Researcher: The target is a bacterial SH3b domain-containing protein: MNTRWFLVLLMVLIAHGAHADADGPDHWNVVGVAAGDVLNIRQEPSGTAAKIGEIPPDGTCVKNLRCVGGLTFEEFTTLSEAEQDEIKKERPRWCYIEYKGIKGWVAGRYLREGSCQQ

The starting design is a 68-residue minibinder: QTLEELKEEMMEVYEEAYENGPWLDDAEGTYSADEEVEEEMRRRDREFRRRMRKLRRRFMKLYEEALA

Computed backbone of the complex, before any changes:
């Protein structure tokens, strides 16, 4: 991203700056987890944090409370694909969720928009 | 297409990626993933990148025209 392009996009994004960050849907479904495995619920937003629960590979109705990490809208619209890929590696998305009474952090990679109508 | 309409379209793509798109590089947190799902996620990521490149090009074009 050259300096002129960055400045142009920054000006537009500043004018839109009252726009809230996306928080995701009200609920998640689990995807991308193998049938013999689970999605870990962790105490902190880190792959090395203590496991405090789990969600099965076909888990649904996972309440979304908030997320951290991942690309912001500004980064998604202003940075190159290579820069975006680096940020996803260094700051992957983790979401704080509630599932069957357990609140904790799950890796955002395995979440897709879901619902509670089963 | 107006600049405001294009900004809304870009936000919709971002929200789609955030909610339903592939996040190619993830935090460590699970022990395995279904290979067929991973291949589909990579395909969707390529589609999003293609769509996003088009939007960024259109956005710059409209923005420069608005400054003229």
């Amino acid at each position: 991203m050259n300096t002129r392009w960055f400045l142009v996009l920054l000006m537009v994004l500043i004018a839109h700056g009252a726009h809230a960050d996306a928080d995701g849907p009200d609920h998640w479904n689990v995807v991308g987890v193998a049938a013999g495995d689970v999605l870990n619920i962790r105490q902190e937003p880190s792959g090395t944090a203590a496991k405090i629960g789990e969600i099965p590979p076909d888990g649904t109705c996972v309440k979304n409370l908030r997320c951290v990490g991942g690309l912001t809208f500004e980064e998604f619209t202003t940075l190159s694909e290579a820069e975006q890929d680096e940020i996803k590696k260094e700051r992957p998305r983790w979401c704080y969720i509630e599932y069957k009474g357990i609140k904790g952090w799950v890796a955002g990679r395995y979440l897709r928009e879901g619902s509670c109508q089963q | 297409q107006t600049l405001e309409e294009l900004k809304e379209e870009m936000m919709e793509v971002y929200e789609e990626a955030y909610e339903n798109g592939p996040w190619l590089d993830d935090a460590e947190g699970t022990y395995s993933a279904d290979e067929e799902v991973e291949e589909e996620m990579r395909r969707r990521d390529r589609e999003f990148r293609r769509r996003m490149r088009k939007l960024r090009r259109r956005f710059m074009k409209l923005y420069e025209e608005a400054l003229a």

Where do they meet?

Modeller: The binder's first helix lies against target L71, F73 and F76. Its loop reaches target R93 and Y110, and its second helix forms salt bridges with target E81, D85, K88 and R109. All structures and outcomes here are computed, not measured.

Researcher: What do the binder mutations Y14M and E28S do?

Modeller: Y14, in the first helix, rests on target L71, T72, F73 and F76 and hydrogen-bonds to the L71 and F73 backbone. Loop residue E28 grazes target R42. The pair ranks far lower, with no reliable placement, possibly because methionine lacks tyrosine's ring and hydroxyl.

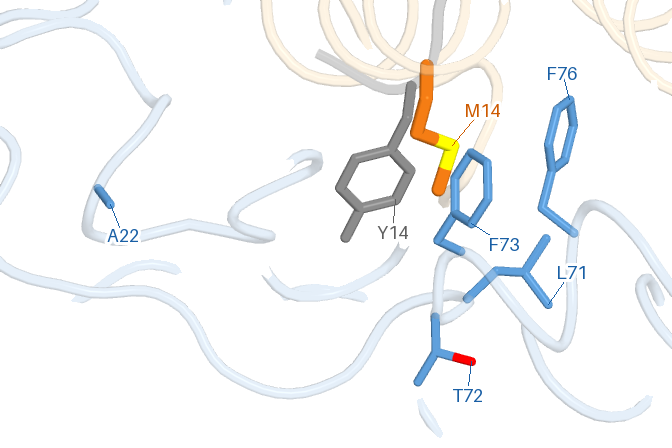
Y14M beside target L71, F73 and F76, with the old side chain gray, the new one orange and target residues blue. These views use one predicted model apiece and draw its polar contacts as dashes; the text follows the consensus of the predictions, so the two can differ.

Researcher: And Y14M with E15M?

Modeller: Unlike its neighbour Y14, binder E15 has no stable target partner. This step also underperforms heavily and leaves the pose uncertain, casting suspicion on the shared mutation.

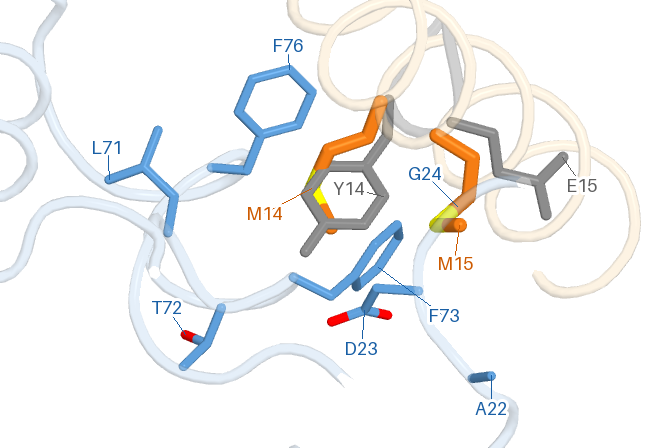
Y14M and E15M near target D23, L71 and F73.

Researcher: What about Y14N and E19W?

Modeller: Binder E19 ends the first helix, touching target P25 and bonding backbone to backbone with target E113. The design ranks far lower and has no dependable pose. Asparagine is probably too short to replace Y14.

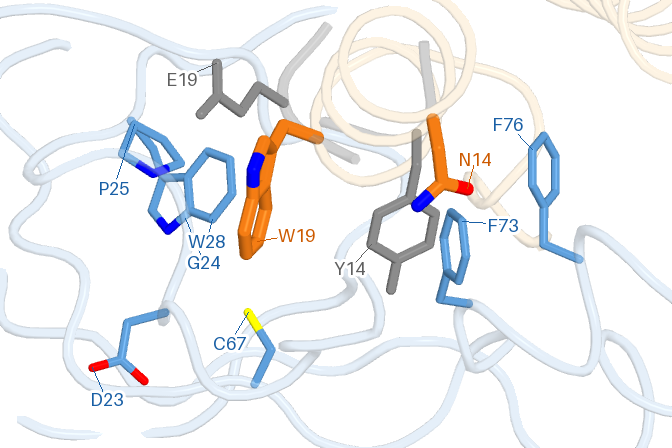
E19W and Y14N with target P25, W28, F73 and F76.

Researcher: Y14M with M60L?

Modeller: M60, in the binder's second helix, makes no lasting contact. This underperforms, though less severely. Without a trustworthy pose, the smaller drop is unexplained.

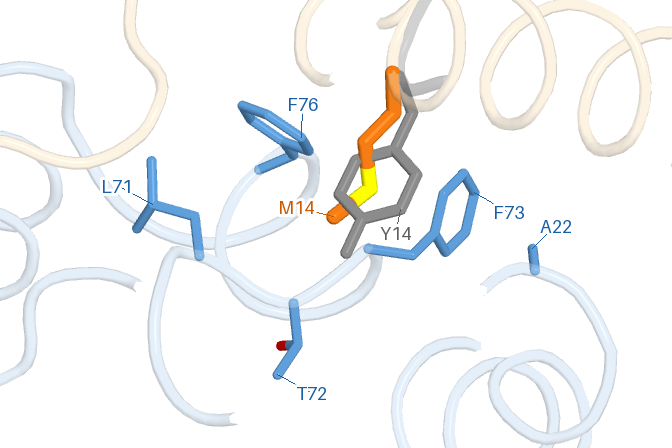
Y14M near target L71, T72, F73 and F76.

Researcher: How do E19Y and W23M fare?

Modeller: Binder E19 sits near the like-charged target E113, while loop residue W23 leans on target G70 and R93. The pair outperforms the start and becomes the parent sequence for further mutations. Y19 meets target G24, P25 and W28 and bonds to the D23 backbone; M23 touches target R93 and R109. Aromatic packing and reduced repulsion may help, but neither mutation is tested alone.

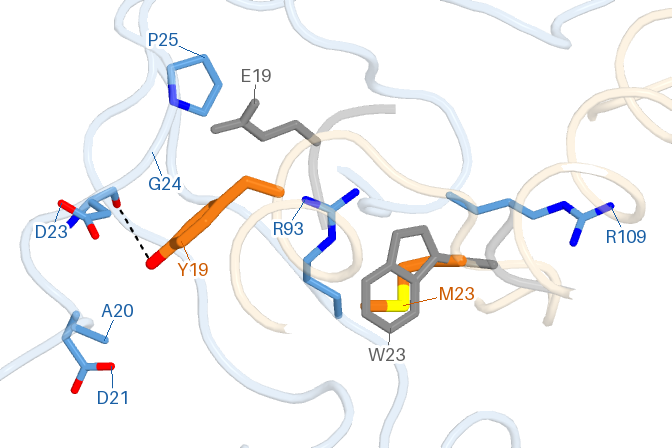
E19Y and W23M among target D23, P25, R93 and R109.

Researcher: What about A17Q and Y18I in the first helix?

Modeller: A17 touches target F76. Y18 lies against target C67, G70 and R93 and bonds to the G69 backbone. The result ranks far lower, without a credible placement. Isoleucine cannot supply that side-chain bond, and glutamine may suit the hydrophobic patch poorly.

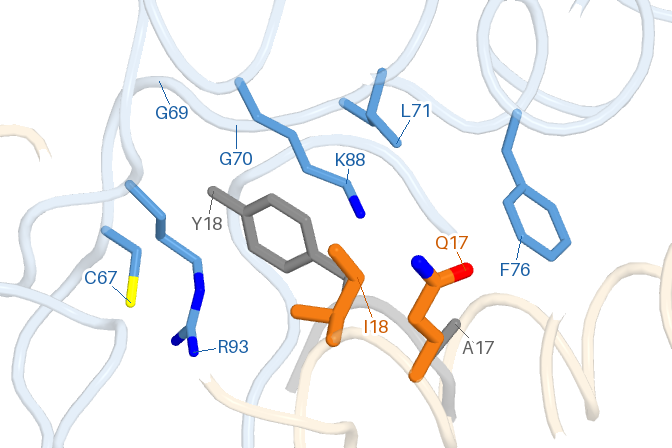
Y18I and A17Q with target C67, G69, F76 and R93.

Researcher: D26Q with F48I?

Modeller: Loop residue D26 contacts target R109 and bonds to Y110; F48, in the second helix, skims target F76. This step ranks higher, and both mutations join the parent sequence. I48 settles against target F76, Q26 only brushes target P92, and binder S32 gains a backbone bond with target A34. Closer packing or a resettled loop could account for it.

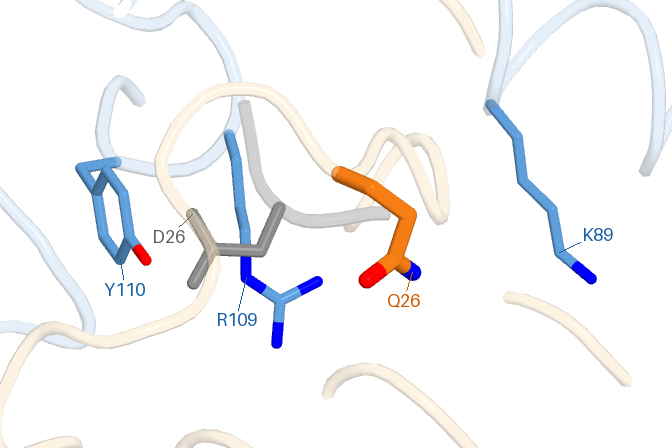
D26Q near target K89, R109 and Y110.

Researcher: And L24P with G29D in the loop?

Modeller: L24 touches target K88, while G29 has no regular partner. The ranking is essentially unchanged, so neither is kept. P24 adds target P92, and D29 bonds with target N40, R42 and Y110. Binder Y14 loses its bond to target F73, perhaps offsetting those gains.

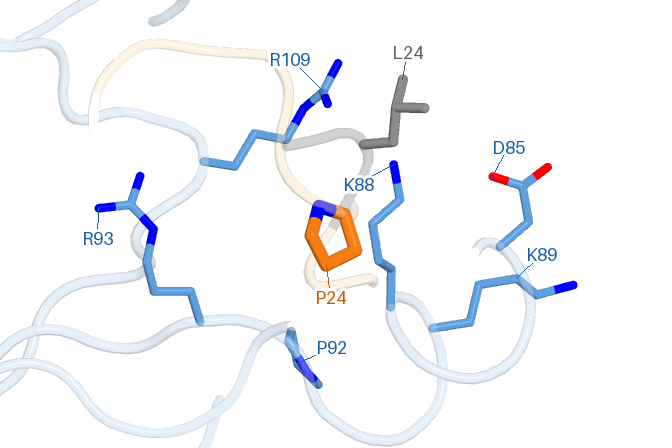
L24P beside target K88 and P92.

Researcher: What happens with Y14D and R53K?

Modeller: Y14 still occupies its patch, and second-helix R53 pairs with target E81. The design falls far below the parent sequence, with no settled pose. Aspartate among hydrophobic side chains is a likely cause.

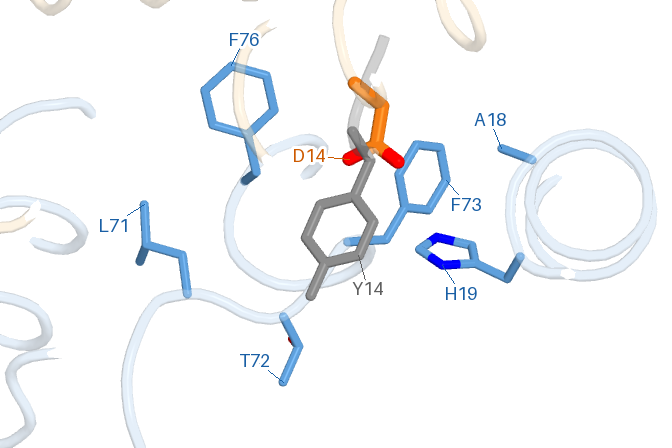
Y14D with target L71, F73 and F76.

Researcher: Y18K and D25S?

Modeller: Y18 bonds to target G69 and rests on R93; loop residue D25 grazes target K88 and R109. Together they underperform. S25 bonds to the target R93 backbone, but K18 makes only glancing contacts, suggesting that the ring is missed.

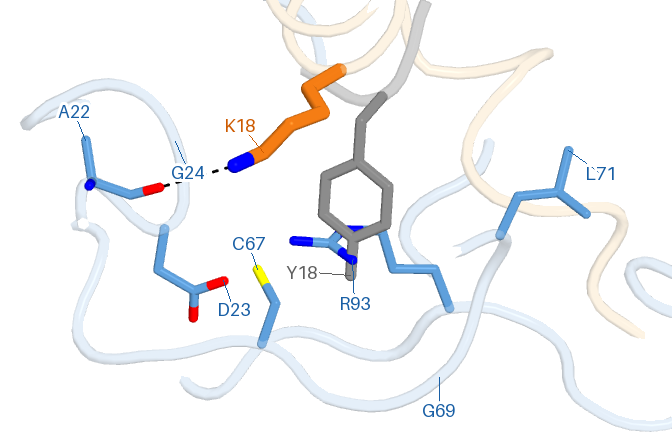
Y18K near target C67, G69 and R93.

Researcher: How about M11I and A17W?

Modeller: These first-helix residues touch target F73 and F76, respectively. The variant ranks lower. I11 adds target H19 and W17 reaches target L71 and K88, but binder V13 and I48 lose target F76. Tryptophan may crowd them out.

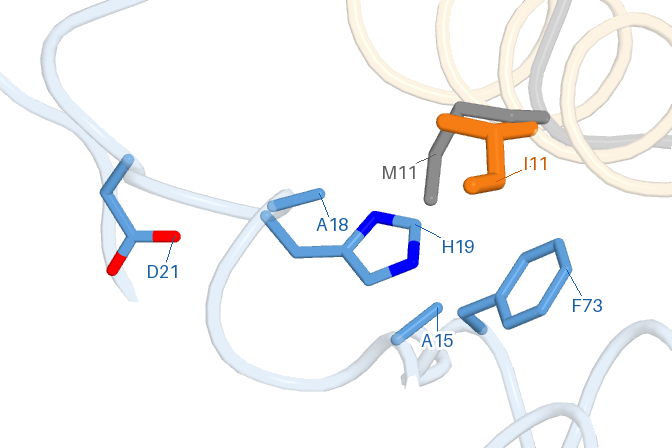
M11I beside target H19 and F73.

Researcher: Y14K with M60Q?

Modeller: Y14 bonds to the target backbone, whereas M60 has no steady partner. This ranks far lower and cannot be placed reliably. Lysine probably reproduces neither the ring's fit nor its bonding geometry.

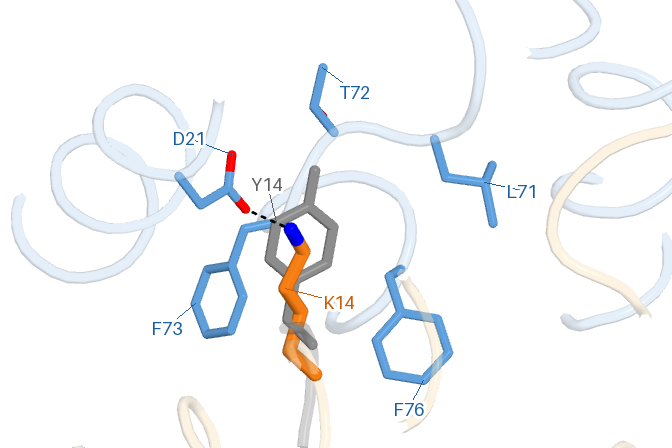
Y14K with target L71, F73 and F76.

Researcher: And Y14F with R49L?

Modeller: Besides Y14, this changes second-helix R49, which touches target E81 and forms a salt bridge with D85. It underperforms by a wide margin. F14 keeps the ring contacts but loses the hydrogen bonds, and L49 loses the salt bridge. Either loss could be responsible.

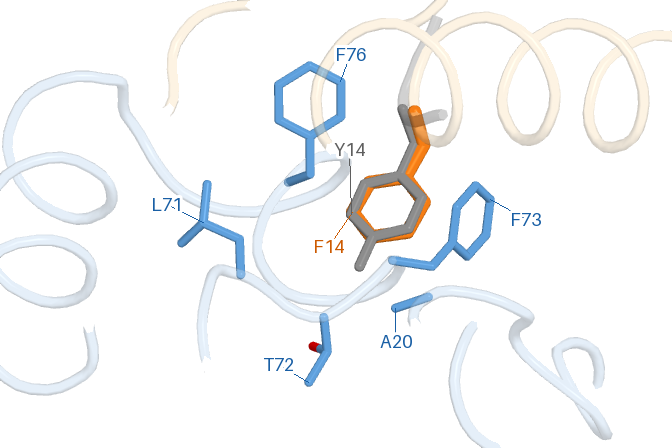
Y14F among target L71, T72, F73 and F76.

Researcher: What do M11L and F59W do?

Modeller: Binder M11 rests on target F73, and second-helix F59 brushes target V8. The design ranks about level with the parent sequence, which stays. L11 keeps target F73 and adds H19, while W59 finds no stable partner, so the main contacts seem undisturbed.

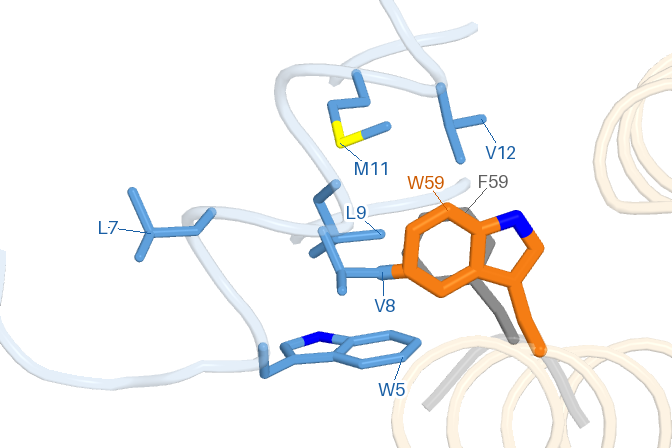
F59W near target L7, V8 and M11.

Researcher: Y31E and R56H?

Modeller: Loop residue Y31 contacts target V38, L39 and Y110 and bonds to the N40 backbone. Second-helix R56 bonds to the target T77 backbone. This step outperforms the parent sequence and replaces it. Both bonds survive, E31 adds bonds to target N40 and Y110, and binder D25 gains a salt bridge with target R93. That richer polar network is a plausible reason, though the mutations' effects are not separated.

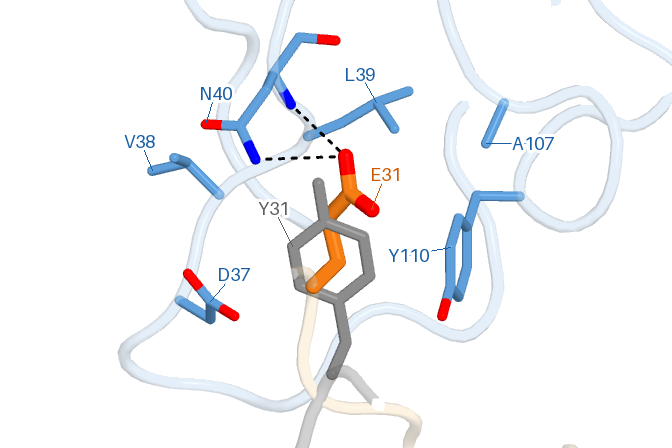
Y31E beside target L39, N40 and Y110.

Researcher: What about Y14M with A27I?

Modeller: Y14 now bonds only to target L71 but retains its packing; loop residue A27 touches target R109. The pair ranks far lower. M14 keeps only target F73, which binder M10 and M11 both lose, and I27 scarcely reaches target R109. The tyrosine may help seat the whole helix.

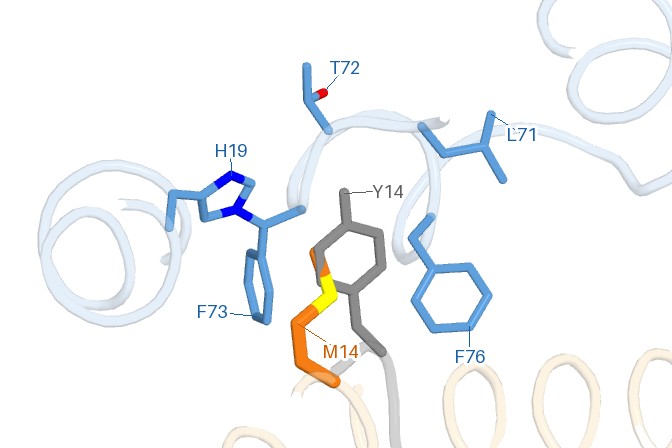
Y14M with target H19, L71, F73 and F76.

Researcher: D25N and E31D?

Modeller: D25 pairs with target R93, and E31 bonds to target N40 and Y110. These mutations underperform. N25 bonds to the target L71 backbone but gives up the salt bridge, while D31 loses target L39 and N40. Charge and reach may both matter.

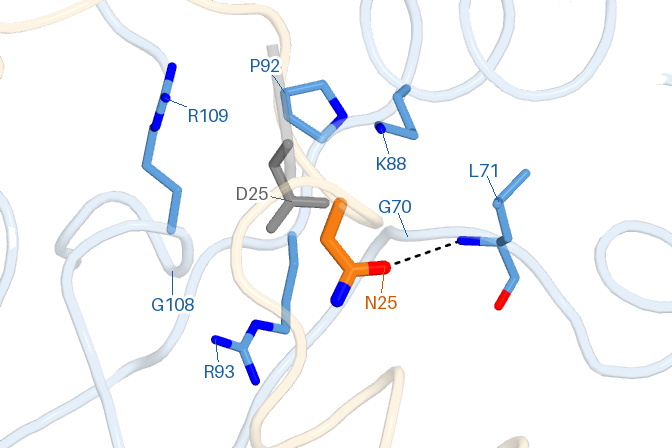
D25N near target G70, L71 and R93.

Researcher: How does A27V with R49K fare?

Modeller: A27 touches target R109; R49 engages target F76, E81 and D85. It ranks lower. K49 forms salt bridges with both acids but loses a bond to the target E81 backbone. V27 moves to target P92 and W94, and binder D25 loses target R93, so a disturbed loop may contribute.

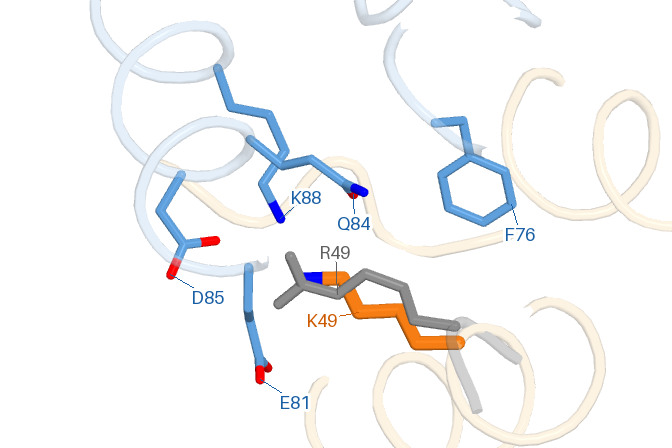
R49K beside target F76, E81 and D85.

Researcher: And E28R with M60F?

Modeller: E28 lightly touches target G47 and P92, and M60 grazes target R4. The variant underperforms sharply. Neither new side chain gains a firm contact, the binder shifts, and its D25 loses the salt bridge to target R93. The local contacts do not explain so large a drop.

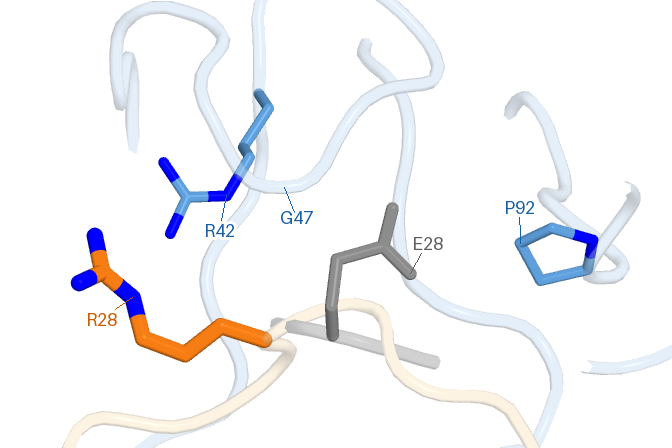
E28R near target R42, G47 and P92.

Researcher: Which design ranks highest overall?

Modeller: The one carrying E19Y, W23M, D26Q, Y31E, F48I and R56H, which ranks far above the start and has a confidently predicted interface: QTLEELKEEMMEVYEEAYYNGPMLDQAEGTESADEEVEEEMRRRDREIRRRMRKLHRRFMKLYEEALA

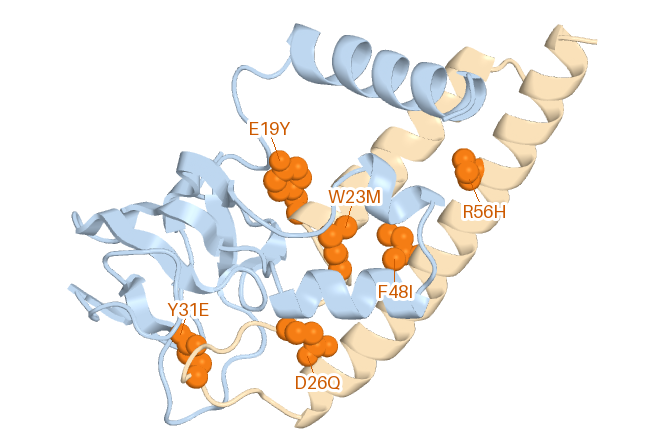
The final complex, with the target pale blue, the binder pale orange and side chains that differ from the start as orange spheres.

Researcher: What does this target want from a binder?

Modeller: The predictions favor first-helix tyrosines that combine packing with bonds to the target backbone: Y14 on the target's L71, F73 and F76 patch, and Y18 beside target G69 and R93. They also favor an aromatic at binder position 19, against target P25 and W28, and a small residue at 17.

In the binder's loop, they favor an acidic D25 facing target R93 and an E31 long enough to reach target N40. In the second helix, R49 and R53 complement target D85 and E81, while E38 and D45 meet target R109 and K88.

Mutations come in pairs, so these preferences are inferences. They argue against replacing binder Y14, Y18 or R49, enlarging A17, or disturbing the loop's polar network, even when a substitution adds contacts elsewhere.